# Changing a minibinder against an Arenibacter DUF3347 protein

The target is a DUF3347 domain-containing protein from Arenibacter, and the sequence shown may be one domain of it.

Target sequence: MKRKNVSMRMLTLGLVTVMTMSCKEAKKEAVQEKNAVTVEAKTNTRETTAAGTIIDSYLELKDALVADSQENAAKAGETMLKKIAEFDMASIEASEQSELKAIIATAKDKATQITKGDIATQRAHFEGLSSAIVDFVAIAGTPTTLYQQFCPMYNNNKGGMWVSAVKAVKNPYFGSGMLNCGFVQAEIN

Starting binder sequence: EEEEEEEQDEYIKKMLELLKLMKKAKDEGDFENFYEYMEEFVKYYNKLSKKGREKFMEEYKAQQ

Folding the sequences together gives this model.
């Protein structure tokens, strides 16, 4: 009985590992749903603008911070840097290119810092990145509706803004600590 | 017009009060009341015009 209790502790450690895989399975089921419609995913890739791929990497980064995942946030930051490097400035009206270059430079800087830092550092830079993304979509557009969201309690009650593809509030600054702190401030179309 | 502006200012005042309550609830770990205050805050926010929301944000930032 006593050795079985020790074995159950070892098994619960293994079950905890499986539970972390359950988070990946939830993402896997979303991916598997996309895999079930593989033809649609290929079609969406053809319609996705360079702006859309930057936005998608931002949203993956947001979701990583919501999930308290430093590792996935760093990976999403790396993906964002690649998509930024692939962005064709020539597709933007000449009168807006100078402003957009400054916006992209800010986004690049914040994403770079997110690849390096602990989760607190990542979240600190994510606020500036979120502001840059709002400015970016104002010029480059967005293929889908986005929601600007805000939590007034972040950063010593100075508040924190972010962008989401869904109205449901999941807070990237607090993660599990205050998951539902926030509200939709505006729609971005 | 002037009645609508006074109503918007009243909503802003209530929202600023709710922010103080939310801060206190957060500091005390009283998340049940925190989310109740936030829900009420959002109800007032949704009643604000675009100009009312801009005014709220200016007053909110001024308190920081």
């Amino acid at each position: 009985m006593k050795r079985k209790n020790v074995s159950m502790r070892m098994l619960t450690l293994g079950l905890v590992t499986v539970m972390t895989m359950s988070c990946k399975e939830a993402k896997k089921e979303a991916v598997q749903e996309k895999n079930a419609v593989t033809v649609e995913a290929k079609t969406n890739t053809r319609e996705t603008t360079a702006a859309g791929t930057i936005i998608d990497s931002y949203l993956e980064l947001k979701d990583a911070l919501v999930a308290d995942s430093q590792e996935n946030a760093a990976k999403a930051g790396e993906t964002m840097l690649k998509k930024i490097a692939e962005f064709d400035m020539a597709s933007i009206e000449a009168s807006e290119q100078s402003e957009l270059k400054a916006i992209i430079a800010t986004a690049k800087d914040k994403a770079t810092q997110i690849t390096k830092g602990d989760i607190a550092t990542q979240r600190a830079h994510f606020e500036g990145l979120s502001s840059a993304i709002v400015d970016f979509v104002a010029i480059a557009g967005t293929p889908t509706t986005l929601y600007q969201q805000f939590c007034p309690m972040y950063n010593n009650n100075k508040g924190g803004m972010w962008v989401s593809a869904v109205k449901a509030v999941k807070n990237p600054y607090f993660g599990s600590g205050m998951l539902n702190c926030g509200f939709v401030q505006a729609e971005i179309n | 017009e002037e009645e609508e502006e006074e109503e918007q200012d009243e909503y802003i005042k209530k929202m600023l009060e709710l922010l103080k309550l939310m801060k206190k609830a957060k500091d005390e770990g009283d998340f049940e009341n925190f989310y109740e205050y936030m829900e009420e805050f959002v109800k007032y926010y949704n009643k604000l015009s675009k100009k009312g929301r801009e005014k709220f944000m200016e007053e909110y930032k001024a308190q920081q």

All structures and binding effects described here come from computation, not from experiment.

## Round 1: Y45L

With Y45L, in the binder's second helix, the design ranks far worse. Y45 lies against the target's strand residues F183 and Q185 and hydrogen-bonds to the backbone of Q185. With leucine, the model cannot place the binder reliably. Leucine has neither an aromatic ring nor a hydroxyl, and either loss may matter. The starting design remains the baseline.

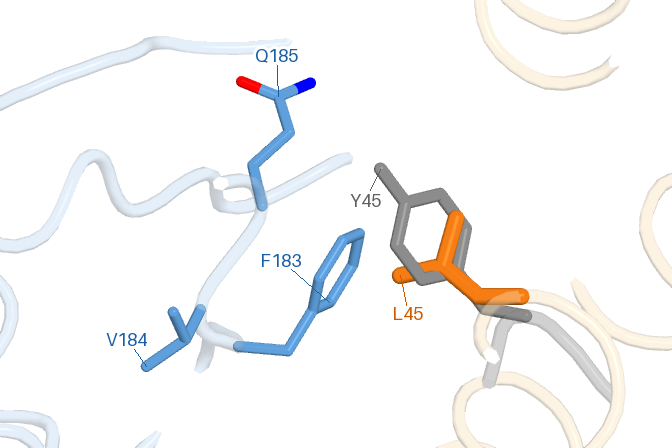
Y45L beside target F183, V184 and Q185, with the old side chain in gray, the new one in orange and target residues in blue. Only one of the repeated predictions is pictured each time, with dashes for its possible hydrogen bonds; some don't hold up in repeat predictions, and the text doesn't count them.

## Round 2: K23A

K23A, in the first helix, leaves predicted affinity about the same. The lysine rests against the target's loop residue N157, while alanine only grazes N157 and M153. The long, charged side chain therefore seems to contribute little. The change is not kept.

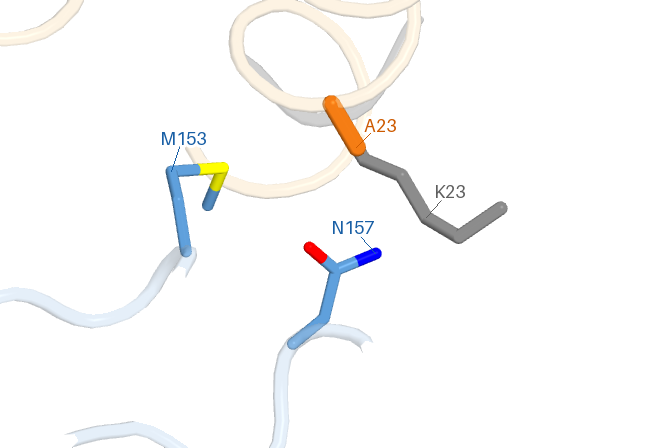
K23A with target M153 and N157.

## Round 3: F31Y

The design ranks about level with the baseline after F31Y, in the second helix. Both rings contact the target's M178. Aromatic rings pair well with methionine, and the added hydroxyl apparently neither helps nor hinders that pairing. F31 stays.

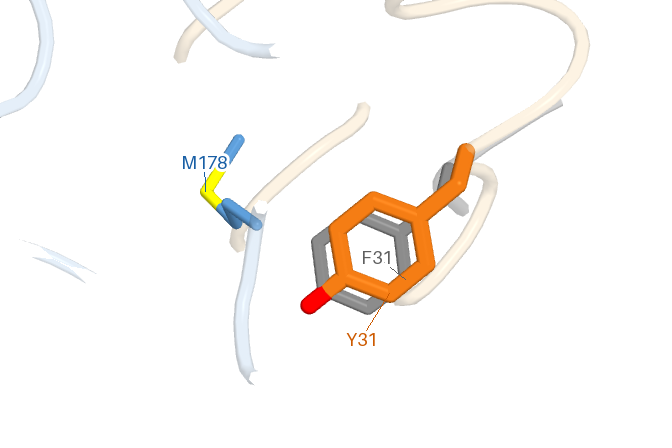
F31Y next to target M178.

## Round 4: M38I and R53Y

Together, M38I and R53Y make the design far less likely to bind, by the model. In the baseline, M38 in the second helix covers the target's C181 and G182, and R53 in the third helix just brushes Q185. The variant has no dependable bound structure. Branched isoleucine may fit this loop less well than flexible methionine, but the tyrosine could also be responsible. Both changes are dropped.

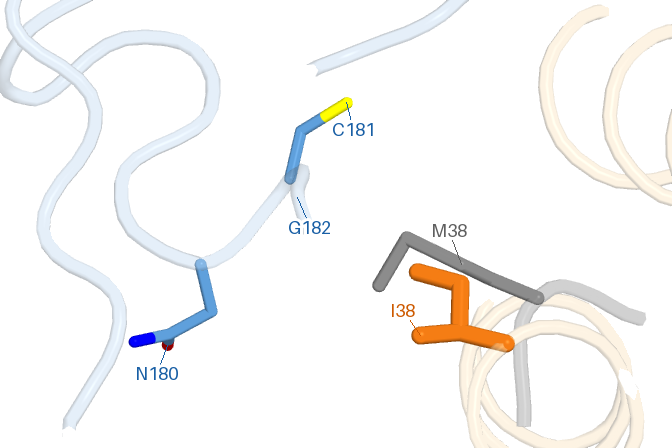
M38I with target N180, C181 and G182.

## Round 5: E1Q and Q64N

Predicted affinity increases with E1Q and Q64N, at the two ends of the binder. Position 1 makes no lasting contact with the target before or after. Q64 hydrogen-bonds to the backbone of the target's N157, whereas the shorter N64 sits against that residue without the bond.

These contacts do not readily explain the gain. Position 64 is at the interface, but E1Q also removes a negative charge, and neither change is tested alone. Both enter the new baseline.

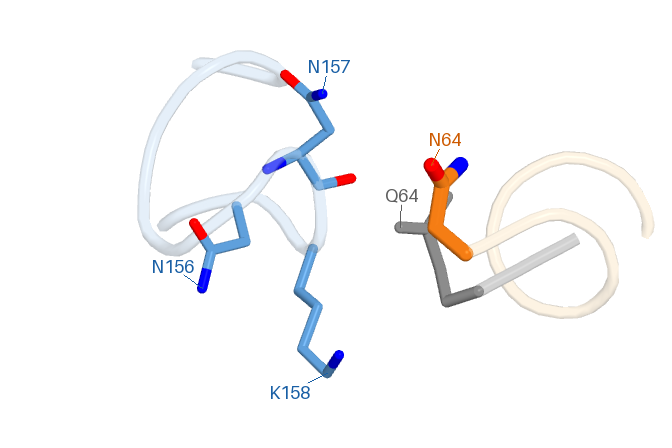
Q64N beside target N156, N157 and K158.

## Round 6: K23P

K23P ranks far worse. The baseline lysine contacts the target's N157, but with proline the model finds no convincing arrangement of the complex. Since alanine is tolerated here, losing the lysine is an unlikely cause. Proline lacks the backbone NH that a helix needs for hydrogen bonding, so it probably distorts the first helix, which also carries L19, M22 and K26 to the target. The change is discarded.

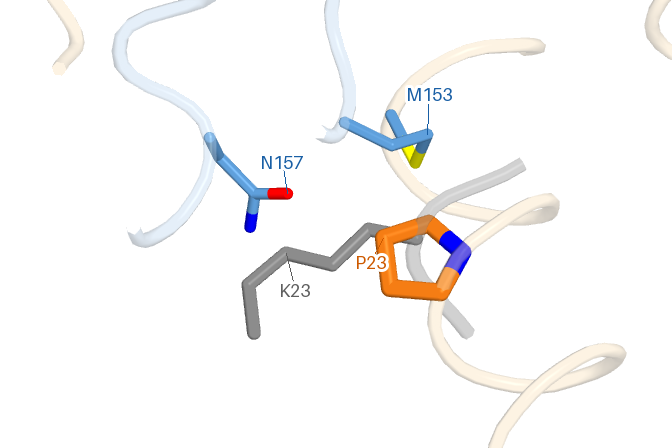
K23P with target M153 and N157.

## Round 7: Y45R

Predicted affinity is far lower with Y45R. Tyrosine meets the target's F183 and Q185 and bonds to the Q185 backbone, while the arginine variant cannot be positioned with any certainty. Arginine is long and can donate hydrogen bonds, but it is also charged and flexible. Its result, alongside that of leucine, suggests that the site favors a rigid ring with a polar tip. Y45 is retained.

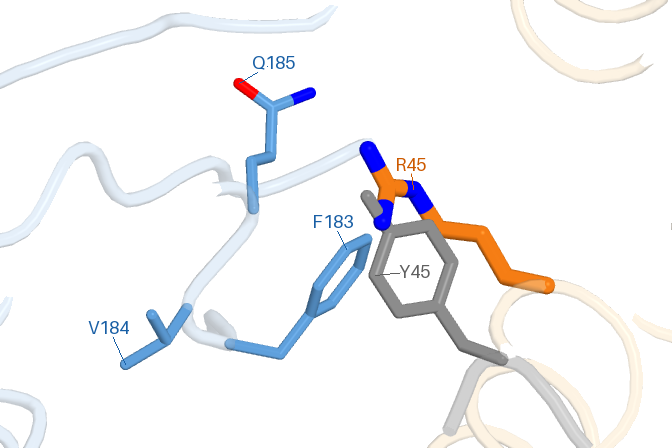
Y45R beside target F183, V184 and Q185.

## Round 8: F34A and R53F

The modelled interface deteriorates sharply under F34A and R53F. F34, in the second helix, spans the target's M153, M178 and C181, a patch of sulfur-containing side chains well suited to an aromatic ring. R53 only skims Q185. After the changes, no trustworthy binding geometry emerges.

Alanine would plausibly leave a cavity at position 34. However, this round and round 4 both put an aromatic residue at position 53, which could account for some or all of either loss. The baseline stands.

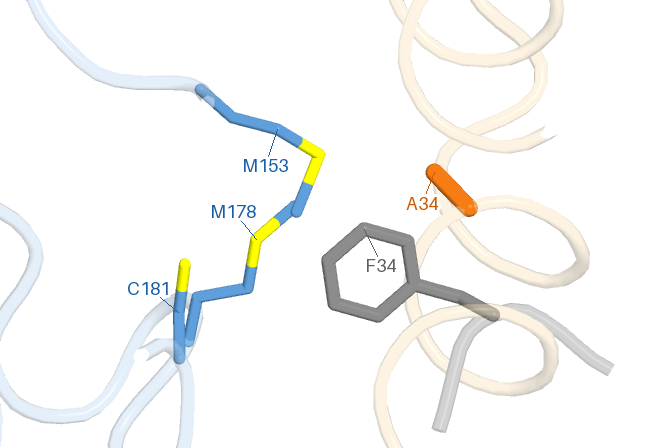
F34A with target M153, M178 and C181.

## Round 9: Y35Q

With Y35Q, in the second helix, the design is far less likely to bind, by the model. Y35 lies against the target's loop residue N180, which glutamine hardly reaches. The binder also moves on the target, and its K23 and F31 lose their contacts with N157 and M178. The broad tyrosine ring may help hold the binder in register along these loops. The change is not adopted.

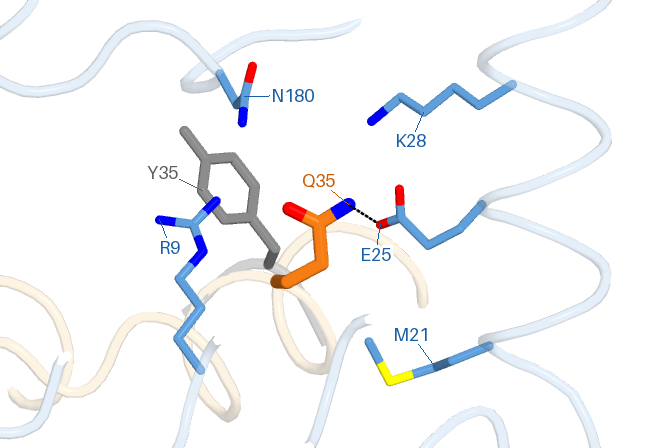
Y35Q with target R9, M21, E25, K28 and N180, the old binder being superimposed on the new pose.

## Round 10: Y35N

Y35N ranks worse than the baseline. Asparagine keeps only a faint contact with the target's N180, where tyrosine makes a firm one. Elsewhere, the binder's M38 gains a contact with P152, but this does not make up the difference. A small amide seems unable to replace the surface of the ring, so Y35 stays.

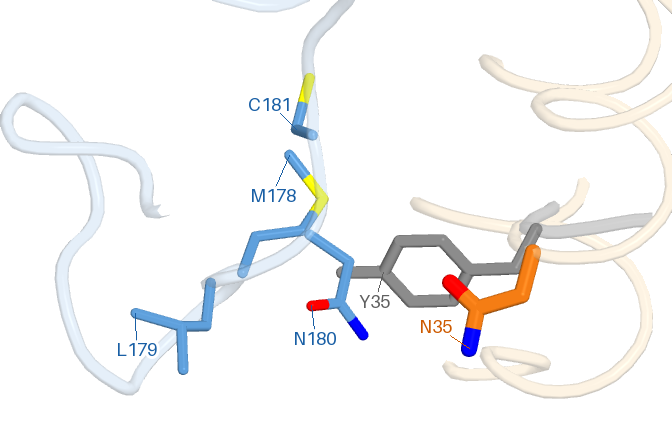
Y35N with target M178, L179, N180 and C181.

## Round 11: Y35F and Y45R

Predicted affinity falls steeply when Y35F is combined with Y45R. The baseline tyrosines engage the target's N180 and its F183 and Q185, respectively, and the variant yields no reliable complex. Y45R has this effect by itself in round 7, so the result cannot tell us whether phenylalanine is acceptable at position 35. Neither change is kept.

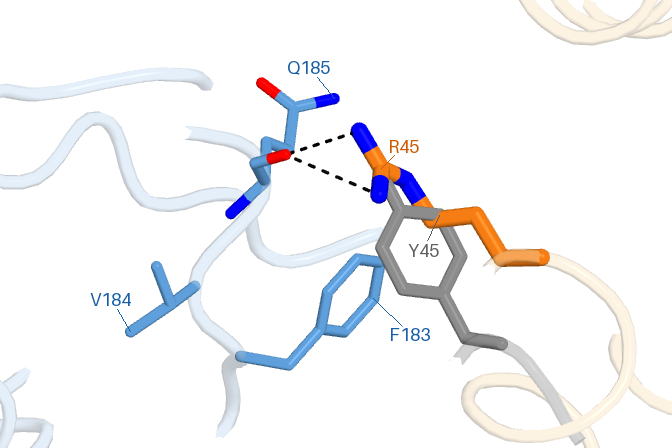
Y45R, from the double change, beside target F183, V184 and Q185.

## Round 12: Y45L

Y45L, now on the baseline carrying E1Q and Q64N, again ranks far worse. This time the model does place the binder, though in a different position. Leucine still contacts the target's F183, but both the contact with Q185 and the hydrogen bond to its backbone are gone. Hydrophobic contact with F183 appears insufficient, and tyrosine's reach to Q185 may help anchor the binder. The baseline is unchanged.

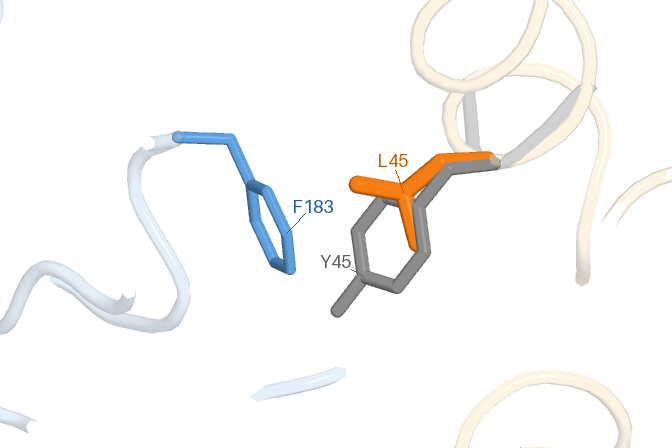
Y45L with target F183, the old binder being overlaid on the new pose.

## Round 13: M57F

The modelled interface improves with M57F, in the third helix. Methionine contacts the target's F150, and phenylalanine keeps that contact while also reaching Q185. A broad, rigid ring probably covers these strand residues more fully, and it offers F150 an aromatic partner. As this is a single change, the gain can be assigned to it. F57 joins the baseline.

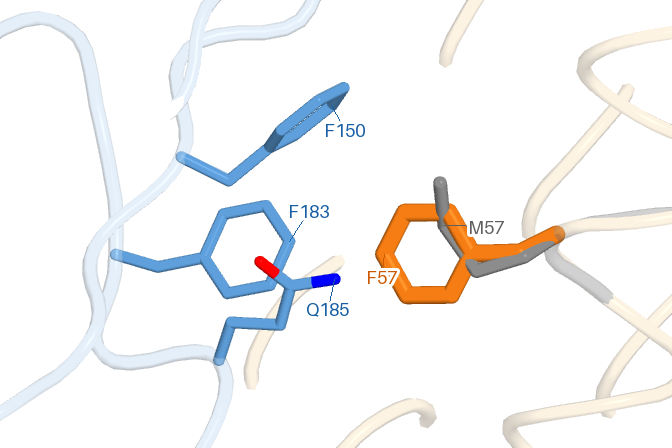
M57F with target F150, F183 and Q185, the old binder being superimposed on the new pose.

## Round 14: Y35D

Predicted affinity decreases with Y35D. Aspartate trades tyrosine's packing against the target's N180 for a hydrogen bond to that residue, and the binder's M38 picks up P152, as it does with Y35N. A new hydrogen bond need not be a net gain, because polar groups must give up water to form it. Here it seems to be worth less than the lost ring. The baseline keeps Y35.

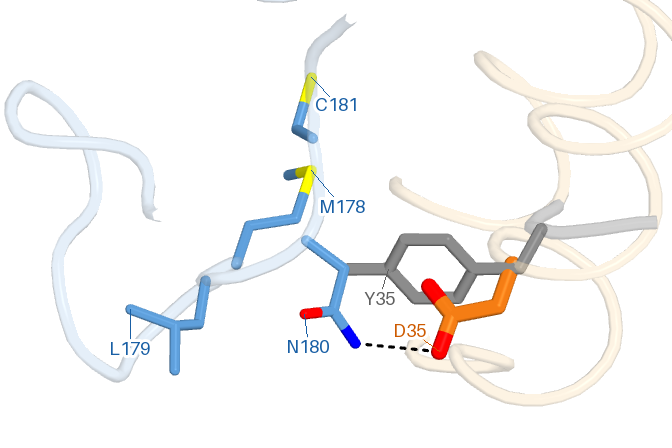
Y35D with target M178, L179, N180 and C181.

## Round 15: F41R

F41R, in the second helix, makes the design far less likely to bind, by the model. F41 sits against the target's F183, as do the binder's V42 and Y45. With arginine, the binder's placement becomes uncertain. A charge is probably costly in this hydrophobic cluster, and losing the ring may also disturb the binder's own fold. F41 is retained.

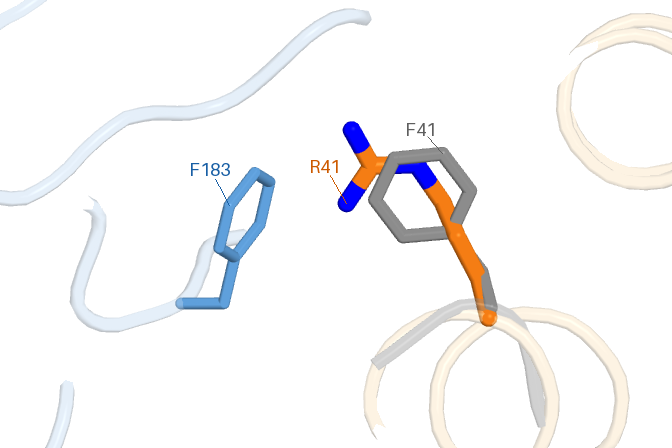
F41R with target F183, the variant being overlaid on the earlier design's pose.

## Round 16: Y35L

The design ranks far worse with Y35L. Leucine makes only marginal contact with the target's N180, and the binder's F31 loses M178. Hydrophobicity alone thus seems no substitute for tyrosine. Glutamine, asparagine, aspartate and leucine all lack its large, flat ring, a plausible common cause, although the contacts do not fully explain why the two shorter residues cost less. The change is dropped.

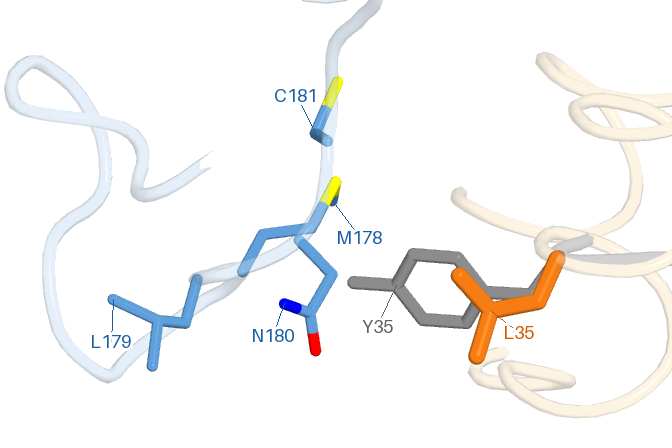
Y35L with target M178, L179, N180 and C181.

## Round 17: Y60F

Predicted affinity is higher with Y60F, in the third helix. Y60 nestles against the target's F150, P152 and K158 and hydrogen-bonds to the backbone of P152, N157 and G159. Phenylalanine preserves the packing and gives up the hydrogen bonds.

The ring appears to be what this site needs. One possible reading is that the hydroxyl's bonds do not repay the cost of burying it, or that the ring settles better without them. Y60F is carried into the baseline.

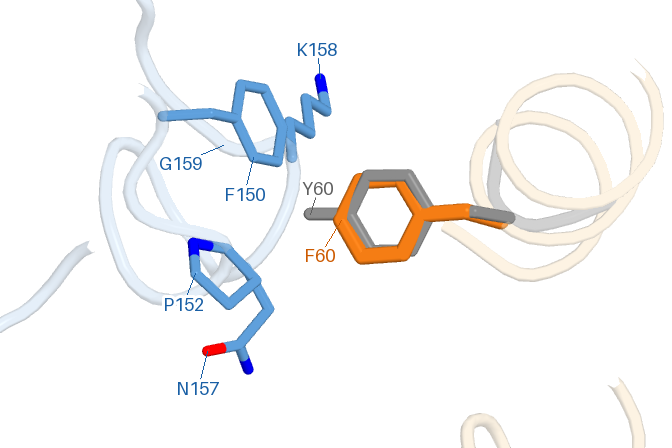
Y60F with target F150, P152, N157, K158 and G159.

## Round 18: N46D

N46D, in the second helix, makes no appreciable difference to predicted affinity. Asparagine has no consistent contact with the target. With aspartate the binder's placement changes, and the side chain brushes the target's V6 and R9. Opposite charges could draw D46 and R9 together, but so light a contact brings no evident benefit. N46 stays.

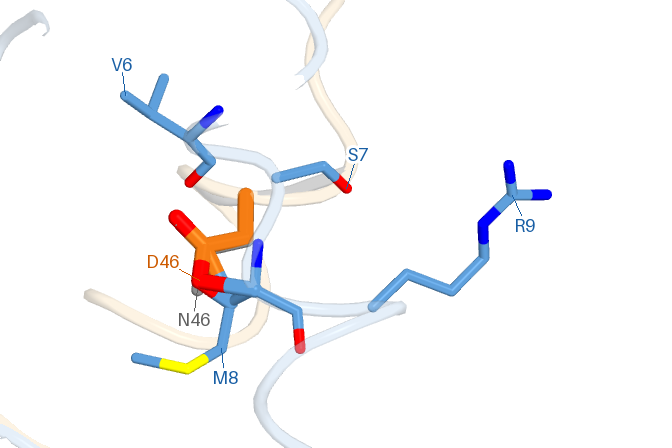
N46D with target V6, S7, M8 and R9, the old binder being superimposed on the new pose.

## The resulting design

The best design overall is the baseline from round 17, carrying E1Q, M57F, Y60F and Q64N. It ranks far better than the starting design, and its interface is predicted with confidence.

Final binder sequence: QEEEEEEQDEYIKKMLELLKLMKKAKDEGDFENFYEYMEEFVKYYNKLSKKGREKFFEEFKAQN

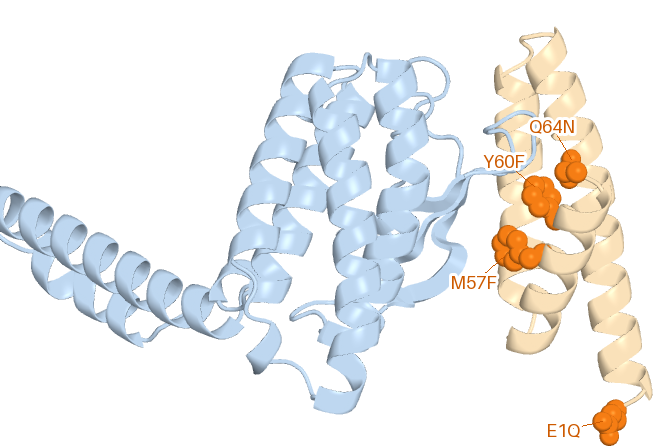
The whole final complex, with the target in pale blue, the binder in pale orange and the side chains that differ from the start as orange spheres.

## What this target wants from a binder

The predictions favor a largely aromatic, hydrophobic face laid across the target's strand residues F150, F183 and Q185 and the adjoining loops. On the binder's second helix, they favor tyrosine at position 45, contacting F183 and bonding to the Q185 backbone, with phenylalanine at 41 and V42 alongside. Tyrosine is also preferred at 35, against N180, though phenylalanine is never tested there alone. Position 31 accepts either ring against M178. F34 and M38 cover the region of M153, M178, C181 and G182 and are sensible to keep, but their importance is uncertain because each is changed only together with R53.

On the third helix, the predictions favor phenylalanine at 57, bridging the target's F150 and Q185, and at 60, against F150, P152 and K158. The binder's N64 meets N157 and is favored only as a pair with Q1. On the first helix, L19, M22 and K26 contact the target's loops at P152, M153 and M178 but are untested, while position 23 tolerates alanine.

The predictions disfavor proline at 23, arginine at 41, leucine or arginine at 45, and smaller non-aromatic residues at 35. They also caution against valuing hydrogen bonds for their own sake: the modelled interface improves when position 60 loses its bonds and keeps its ring, and deteriorates when position 35 gains a bond and loses its ring.